# A minibinder against a contact-dependent growth inhibition immunity protein

The target is a contact-dependent growth inhibition system immunity protein, or possibly one domain of it, from an unclassified Jatrophihabitans.

Target sequence: MKDFKALENLLAGYLHEDWRDEYESAWSAIRDFALSEPTHAPALGAEVHDLLERFSDEDDAVVAQFLTSDLGLGYAAEADGWGSYREWLLAVADQVDELLRGQPPEPPDRPRSGSAQV

Starting sequence of the 82-residue binder: SEKALKRTYRLMTNIFEKEIGNKELAEELVDLLMKAPDADTAFKMYKEFRRKRLPPSIPEPPDEEVIEYLEDMMAQLKRARQ

The predicted pose of the binder on its target:
């Protein structure tokens, strides 16, 4: 996807359909992306914000469908207790930004919280 | 590294599966492309593969979009093999 090449790299390359064969958690896949992709990782935050602006009028299910169908996401954010894919994407952007600043990131308090899916 | 090669393979397969609509053909194409010595050669292999293996009804993306993905692939492969 031309406008979301960094997101496509993360999602299709790391959080693909069989991601559990390679990573213990979505967090470990995101960390590996941030440390392994010097070209794409710095662009990820801007792409997340651009995507969320483009889909600002859409239901979260439309965002989820775009991530899975167009960008190759195999990870299910609701399985880890995220309230929405928008919330998850913002957390991913923050985590990657923290990793690029050289800060040791703390494990997120989510997504281990109980499911509150609607 | 072997992990980095697998990630490149999965990314490129996903990209071409969406273009081609057939996972097995996309896998064949990516297996071929990852053997190329550079992006120009990979692009020639891609065009030949389309000509020989794909029906003409499958829409062809602009050449520059494919070339950019192939240049990214080659950069990733160079890092993975070092």
């Amino acid at each position: 996807m031309k406008d979301f090449k960094a997101l496509e790299n993360l999602l299709a390359g790391y959080l693909h359909e069989d991601w559990r064969d390679e990573y213990e958690s979505a967090w470990s896949a995101i960390r590996d992306f941030a440390l392994s992709e010097p070209t794409h990782a710095p662009a990820l935050g801007a792409e997340v914000h651009d995507l969320l602006e483009r889909f600002s009028d859409e239901d979260d299910a439309v965002v989820a469908q775009f991530l899975t169908s167009d960008l190759g996401l195999g990870y299910a954010a609701e399985a880890d207790g995220w309230g929405s894919y928008r919330e998850w994407l913002l957390a991913v952007a923050d985590q990657v930004d923290e990793l690029l600043r050289g800060q040791p990131p703390e494990p997120p308090d989510r997504p281990r919280s109980g499911s509150a899916q609607v | 590294s072997e992990k980095a090669l697998k990630r490149t393979y999965r990314l490129m397969t996903n990209i071409f599966e969406k273009e081609i609509g057939n996972k097995e053909l996309a896998e064949e194409l990516v297996d071929l492309l990852m053997k190329a010595p550079d992006a120009d050669t990979a692009f020639k292999m891609y065009k030949e593969f389309r000509r020989k293996r794909l029906p003409p009804s499958i829409p062809e993306p602009p050449d520059e979009e494919v070339i950019e993905y192939l240049e990214d692939m080659m950069a990733q492969l160079k890092r993975a093999r070092q």

The site runs from basic target residues K2 and K5, across a helix bearing E8, N9, A12, G13 and Y14, to an acidic region around E22. Target E37 to H40 and D70 to G72 flank it. Binder helix 1 lies over the middle, presenting R7, R10, L11, N14 and K18, while helix 4 contributes Y69, D72, Q76 and R79.

All structures and outcomes here are computed predictions, with no binding measured. Each variant is compared with the parent sequence, the best design up to that point. Residues belong to the binder unless identified as the target's.

## Helix 1 and the central target helix

K3R appears to have little effect on predicted binding, and the parent sequence stays. Lysine only grazes target E22, and arginine merely extends this marginal contact to target Y23 and D32. The charge is conserved, and neither side chain engages firmly.

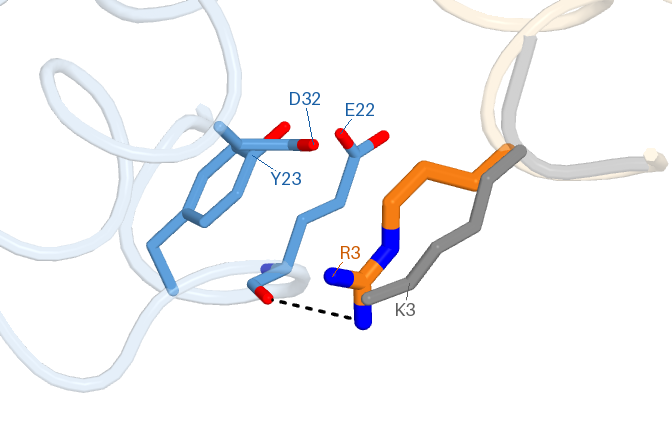
K3R beside target E22, Y23 and D32, with the old side chain in gray, the new in orange and target residues in blue. Throughout, dashed lines are the polar contacts of just the one model drawn; a bond that most other predictions lack is treated as absent in the text.

For the L11R/K18E/E68A variant, the prediction is much weaker binding. In the parent, L11 rests against target E8 and N9, K18 pairs with target E8 and hydrogen-bonds to the backbone of target D70, and E68 brushes target K5. The variant cannot be placed reliably on the target. Burial of arginine, or repulsion between E18 and target E8, could be responsible, but neither is tested alone.

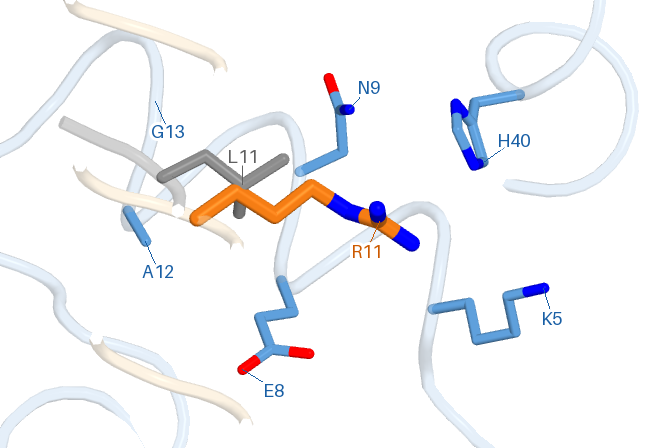
L11R with target E8, N9, A12 and G13.

Carrying R7K, the binder is predicted to bind less well than the parent sequence. Arginine lies against target Y14, hydrogen-bonds to it and forms a salt bridge with target D32. Lysine still meets target Y14 and adds G13, but turns its polar contacts to target E22 and Y23. Keeping the charge evidently does not keep the partners.

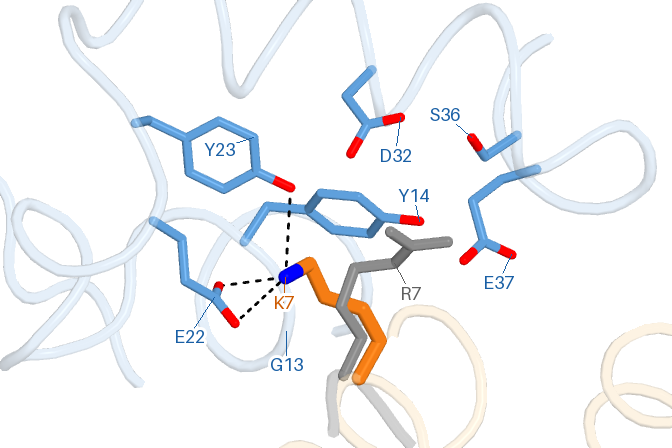
R7K among target G13, Y14, E22, Y23 and D32.

## Helix 4 and the middle of helix 1

With Q76I, the modelled association seems to deteriorate sharply. Glutamine hydrogen-bonds to target N9, whereas isoleucine has no polar side-chain group and only skims target H40. Loss of the amide pairing is the likely cost.

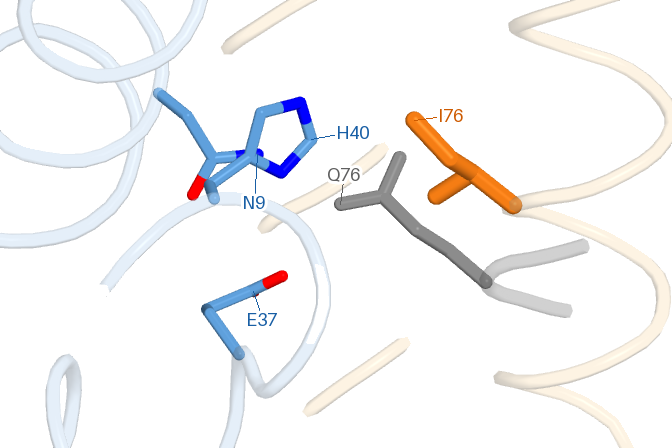
Q76I near target N9, E37 and H40.

Introducing N14I greatly decreases the predicted affinity. Asparagine sits against target A12, but with isoleucine no dependable arrangement of the complex emerges. A branched, purely nonpolar side chain may be ill suited to a position bordered by target E8 and D70.

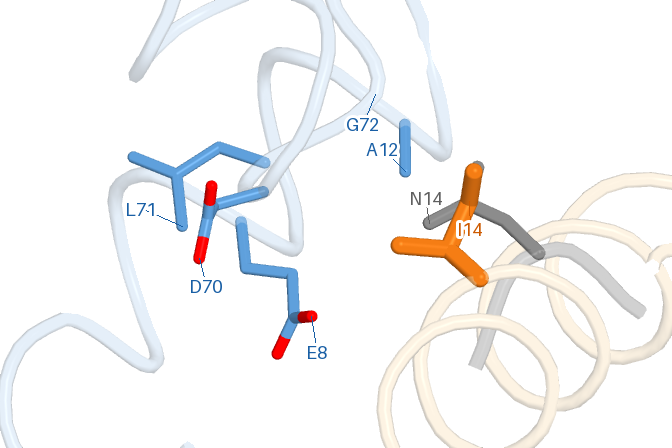
N14I with target E8, A12, D70 and L71.

E68T appears to impair binding in the prediction. Both side chains make only glancing contact with target K5, so the contacts do not explain the difference. Removing a negative charge near that lysine may weaken a longer-range attraction.

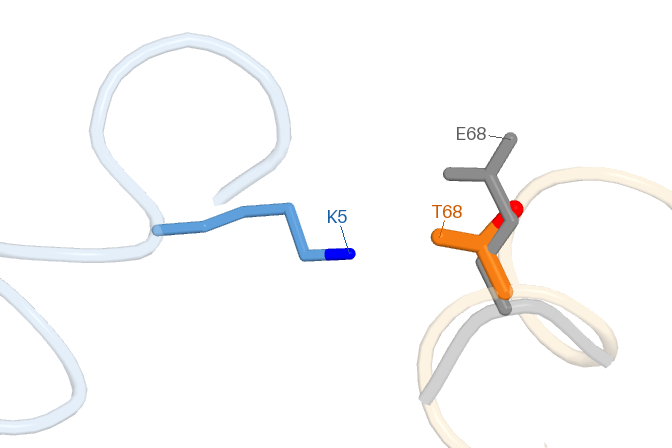
E68T beside target K5.

The R7V/E64Q/R79I variant is expected to bind worse. V7 stays against target Y14 but lacks arginine's hydrogen bond and its salt bridge to target D32. I79 gives up the bridge to target E37, while position 64 has no lasting contact in either form. Salt bridges from K6, R10 and K18 also disappear, and the cost cannot be assigned to one mutation.

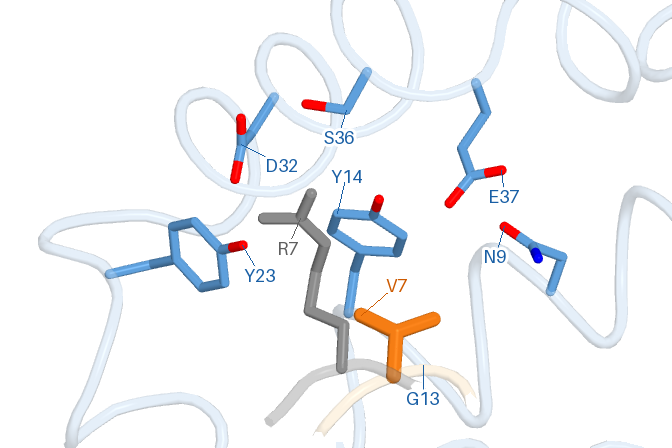
R7V with target G13, Y14, Y23 and D32.

Carrying N14H, the binder improves in predicted binding, and this variant becomes the parent sequence. Histidine keeps the contact with target A12, fits against target E8 and L71, and hydrogen-bonds to target E8 and the backbone of target D70. Its ring seems to supply both the reach that asparagine lacks and the polarity that isoleucine lacks. Nearby, R10 trades its bridge to target D18 for a hydrogen bond to the backbone of target G13, and I15 eases away from target E8.

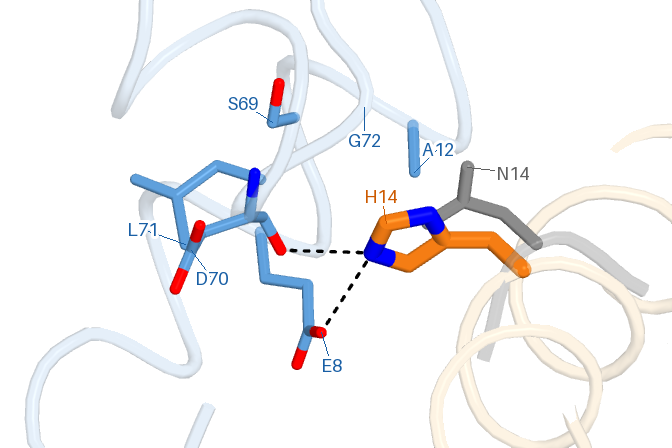
N14H among target E8, A12, D70, L71 and G72.

With Q76R, the computed association seems to weaken greatly. Arginine forms a salt bridge with target E37 but abandons target N9, and D72 loses its bridge to target K5. As with isoleucine, the result suggests that the hydrogen bond to target N9 is hard to replace, even with a new ion pair.

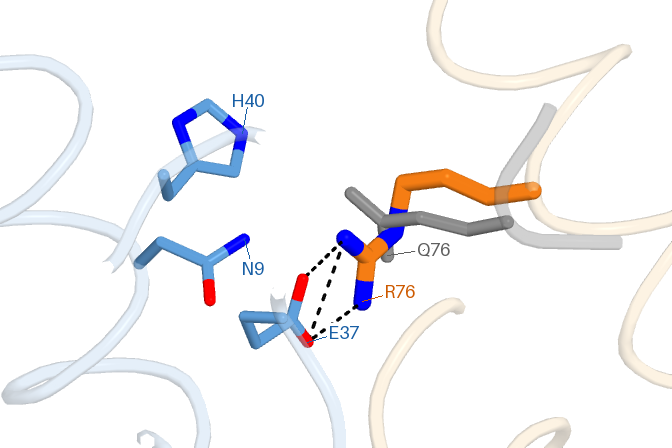
Q76R near target N9, E37 and H40.

## The start of helix 1, near target Y14 and Y23

Introducing K3Y decreases the predicted affinity. In the current parent, K3 lies along target Y23 and pairs with target D32. Tyrosine instead leans on target E22, and R10 loses its hydrogen bond to target G13. A neutral ring is probably a poorer match than a cation for these acidic surroundings.

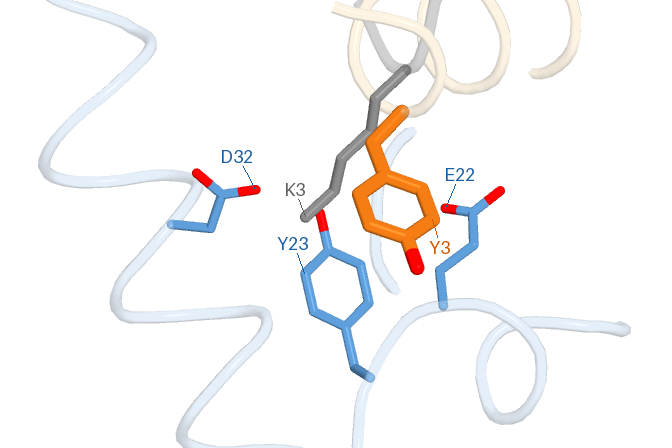
K3Y beside target E22, Y23 and D32.

K3I/R7I/I15F appears to impair modelled binding severely. I7 still covers target G13 and Y14, but neither isoleucine can maintain a salt bridge to target D32. F15 loses even the faint contact of I15 with target E8, and R10 shifts its pairing from target E22 to D18. Lost polar contacts may contribute, although the mutations are not separated.

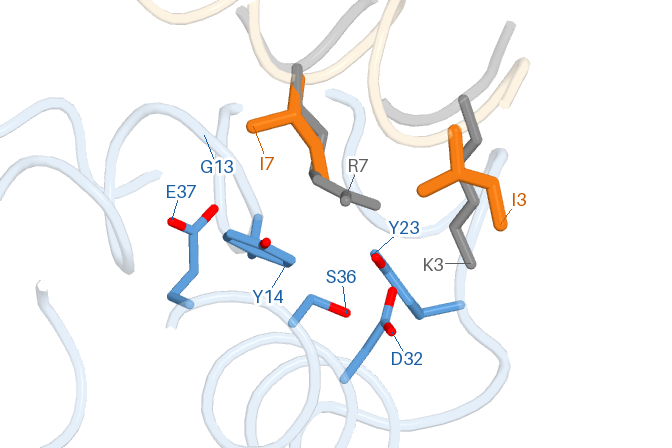
R7I and K3I with target G13, Y14, Y23 and D32.

With R7P, the predicted association seems to improve, and the mutation joins N14H in the parent sequence. Proline retains the contact with target G13 and Y14 without arginine's hydrogen bond or salt bridge. R10 settles against target G13 and regains target D18 while shedding hydrogen bonds, and R79 meets target P38. A compact, rigid ring may suit the surface left open by the target's glycine, or reshape the start of helix 1. Positive charge is evidently not required here.

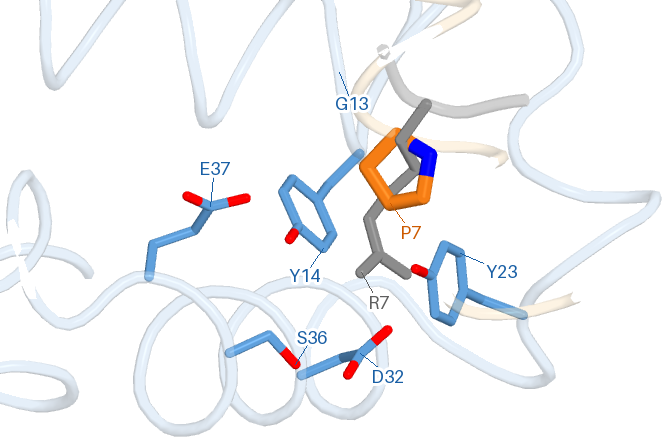
R7P with target G13, Y14, Y23 and D32.

## Helix 3 and the two contacting helices

Introducing K52E leaves the predicted affinity essentially unchanged, and the mutation is not kept. Neither residue at this helix 3 position makes sustained contact with the target, which probably explains why a charge reversal is tolerated.

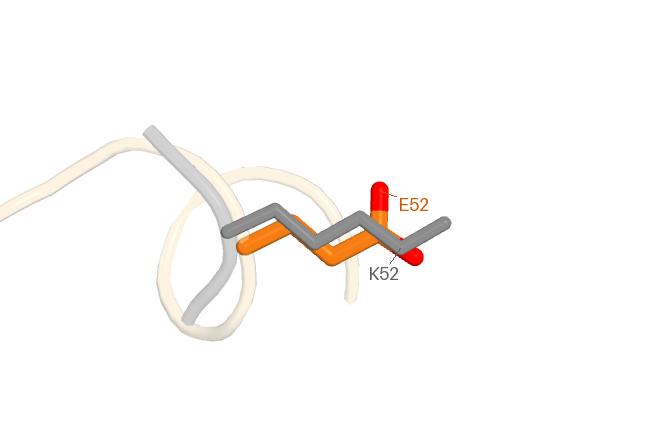
K52E, with no target residue near enough to be drawn.

For L11N/E68W/R79M, the computed result is far weaker binding. The snug contact of L11 with target E8 and N9 becomes tenuous with asparagine. W68 and M79 still touch target K5 and P38, respectively, but cannot form the salt bridges to target K5 and E37. D72 also turns from target K5 to H40. Looser central packing and lost charge pairs are both plausible causes.

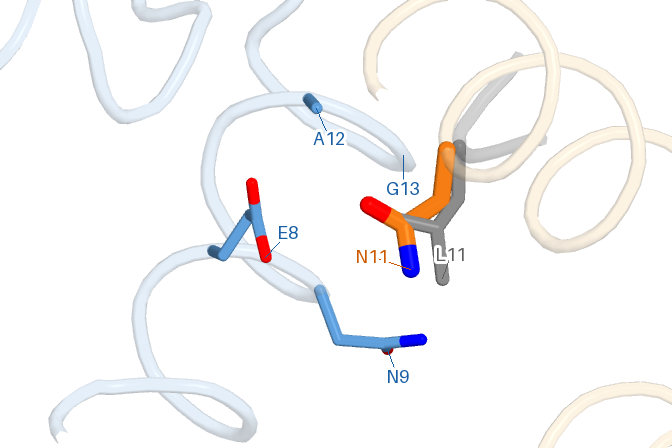
L11N over target E8, N9, A12 and G13.

Carrying R10S/E17F/Y69F, the binder is predicted to bind better, and all three mutations enter the parent sequence. S10 remains against target G13 and H16, without arginine's bridges to target D18 and E22. F69 relinquishes tyrosine's contacts with target M1, K5 and E8, and position 17 has no persistent target contact before or after.

Meanwhile, K6 closes against target E22, I15 returns to target E8, and D72 exchanges its bridge to target K5 for a hydrogen bond to target H40. The local losses do not explain the gain. The binder may sit better as a whole, but no single mutation can be credited.

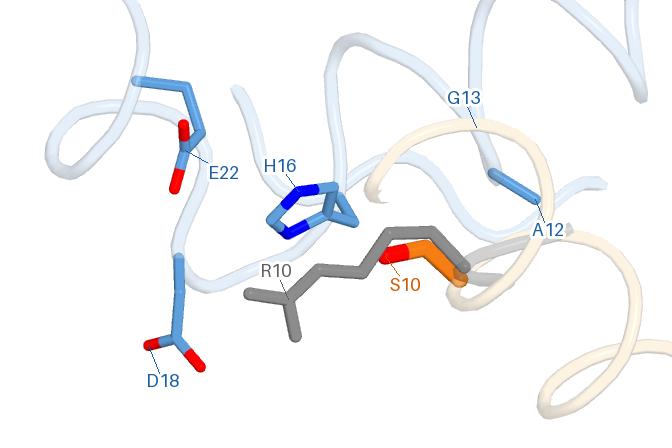
R10S with target G13, H16, D18 and E22.

## The surface around target G13

With P7V, the modelled association seems to deteriorate greatly. Valine touches target G13 and Y14 just as proline does, so its own contacts give no explanation. Its neighbors on helix 1 gain contacts, but D72 leaves target H40 and Q76 loses a hydrogen bond to target E37. Proline may therefore help position both helices in a way that a similarly sized nonpolar residue cannot.

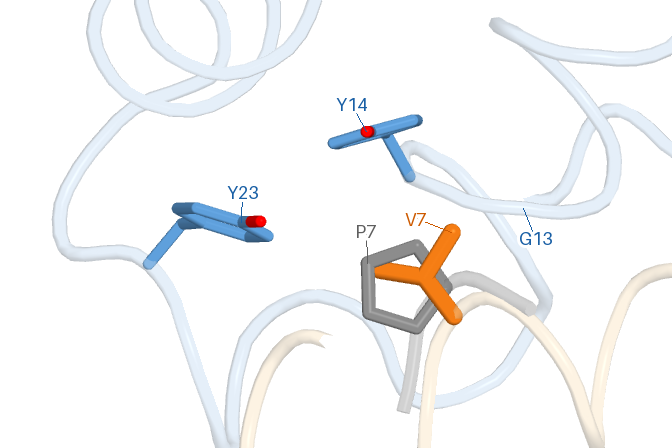
P7V beside target G13, Y14 and Y23.

Introducing S10R/F69A/M73L sharply decreases the expected affinity. R10 recovers its bridge to target E22, but I15 withdraws from target E8 and D72 swings from target H40 back to K5. L73 loses methionine's slight contact with target N9. Neither F69 nor A69 engages the target steadily, although alanine could leave a gap within the binder. The accompanying mutations prevent a verdict on arginine alone.

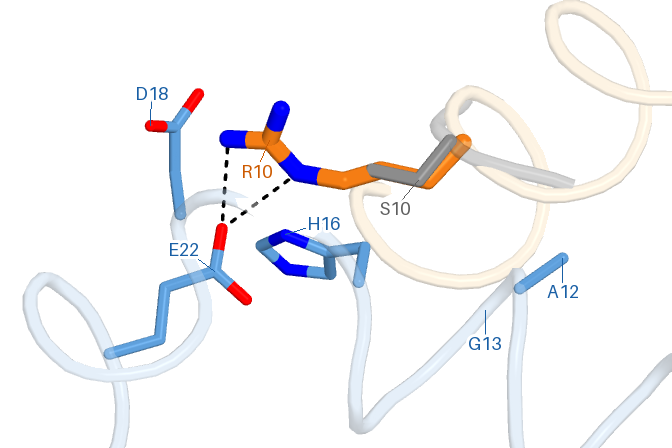
S10R with target G13, H16, D18 and E22.

## The charged edges

K3R appears to leave predicted binding about the same in this parent too, and it is not carried forward. Arginine forms a salt bridge with target E22, which lysine only brushes. An ion pair at the rim may gain little over leaving both charges in water.

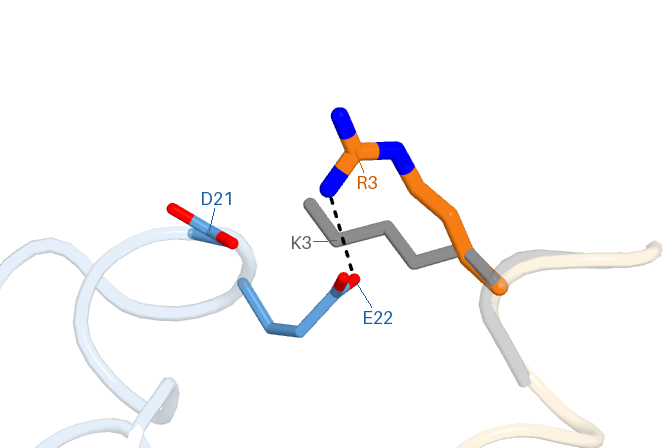
K3R near target D21 and E22.

The K3R/E65I/E68R variant is predicted to bind worse. R3, like lysine, scarcely reaches target E22, while I65 and R68 lose the salt bridges to target K2 and K5, respectively. Because K3R alone is roughly neutral, the helix 4 mutations are the likely cause. They remove negative charge facing a basic patch and add a potentially repulsive cation.

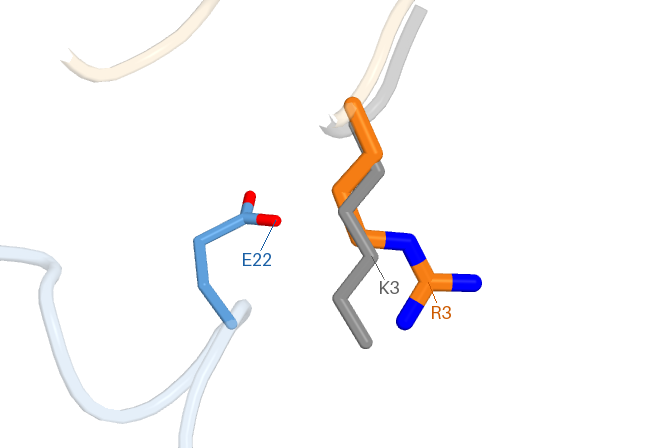
K3R beside target E22.

## What the target asks of a binder

The best design overall carries R7P/R10S/N14H/E17F/Y69F. It is predicted to bind far better than the starting sequence, and its interface is modelled with confidence.

Final sequence: SEKALKPTYSLMTHIFFKEIGNKELAEELVDLLMKAPDADTAFKMYKEFRRKRLPPSIPEPPDEEVIEFLEDMMAQLKRARQ

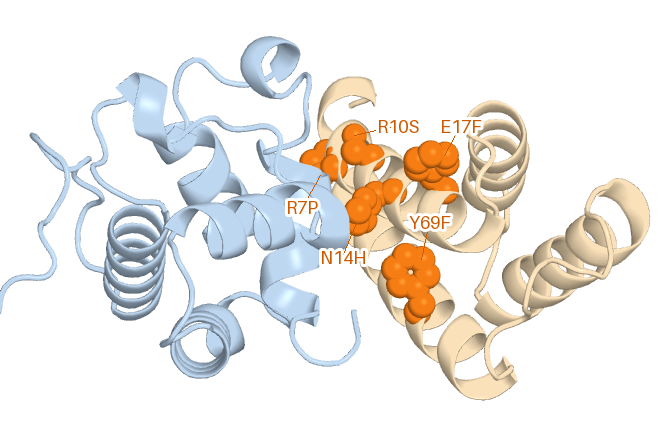
The final complex, with the target in pale blue, the binder in pale orange and side chains that differ from the start as orange spheres.

On helix 1, the predictions favor proline at position 7 against target G13 and Y14, and histidine at 14, whose polar ring links target E8 to the backbone of target D70. Each is supported by a single mutation. The favored design also has a small serine at 10, a nonpolar leucine at 11 over target E8 and N9, and a lysine at 18 paired with target E8. Evidence for these, as for F17 and F69, comes only from combined mutations.

On helix 4, the predictions favor glutamine at 76, with its amide bonded to target N9 and E37. Around it, acidic residues at 65 and 68 face target K2 and K5, D72 meets target H40, and R79 pairs with target E37, although of these four positions only 68 is varied alone.

The predictions argue against valine or lysine at 7, isoleucine at 14, isoleucine or arginine at 76, tyrosine in place of a cation at 3, and removal of the acids facing the target's N-terminal lysines. Overall, they favor a close fit along the central target helix and well-placed hydrogen bonds over simply adding salt bridges.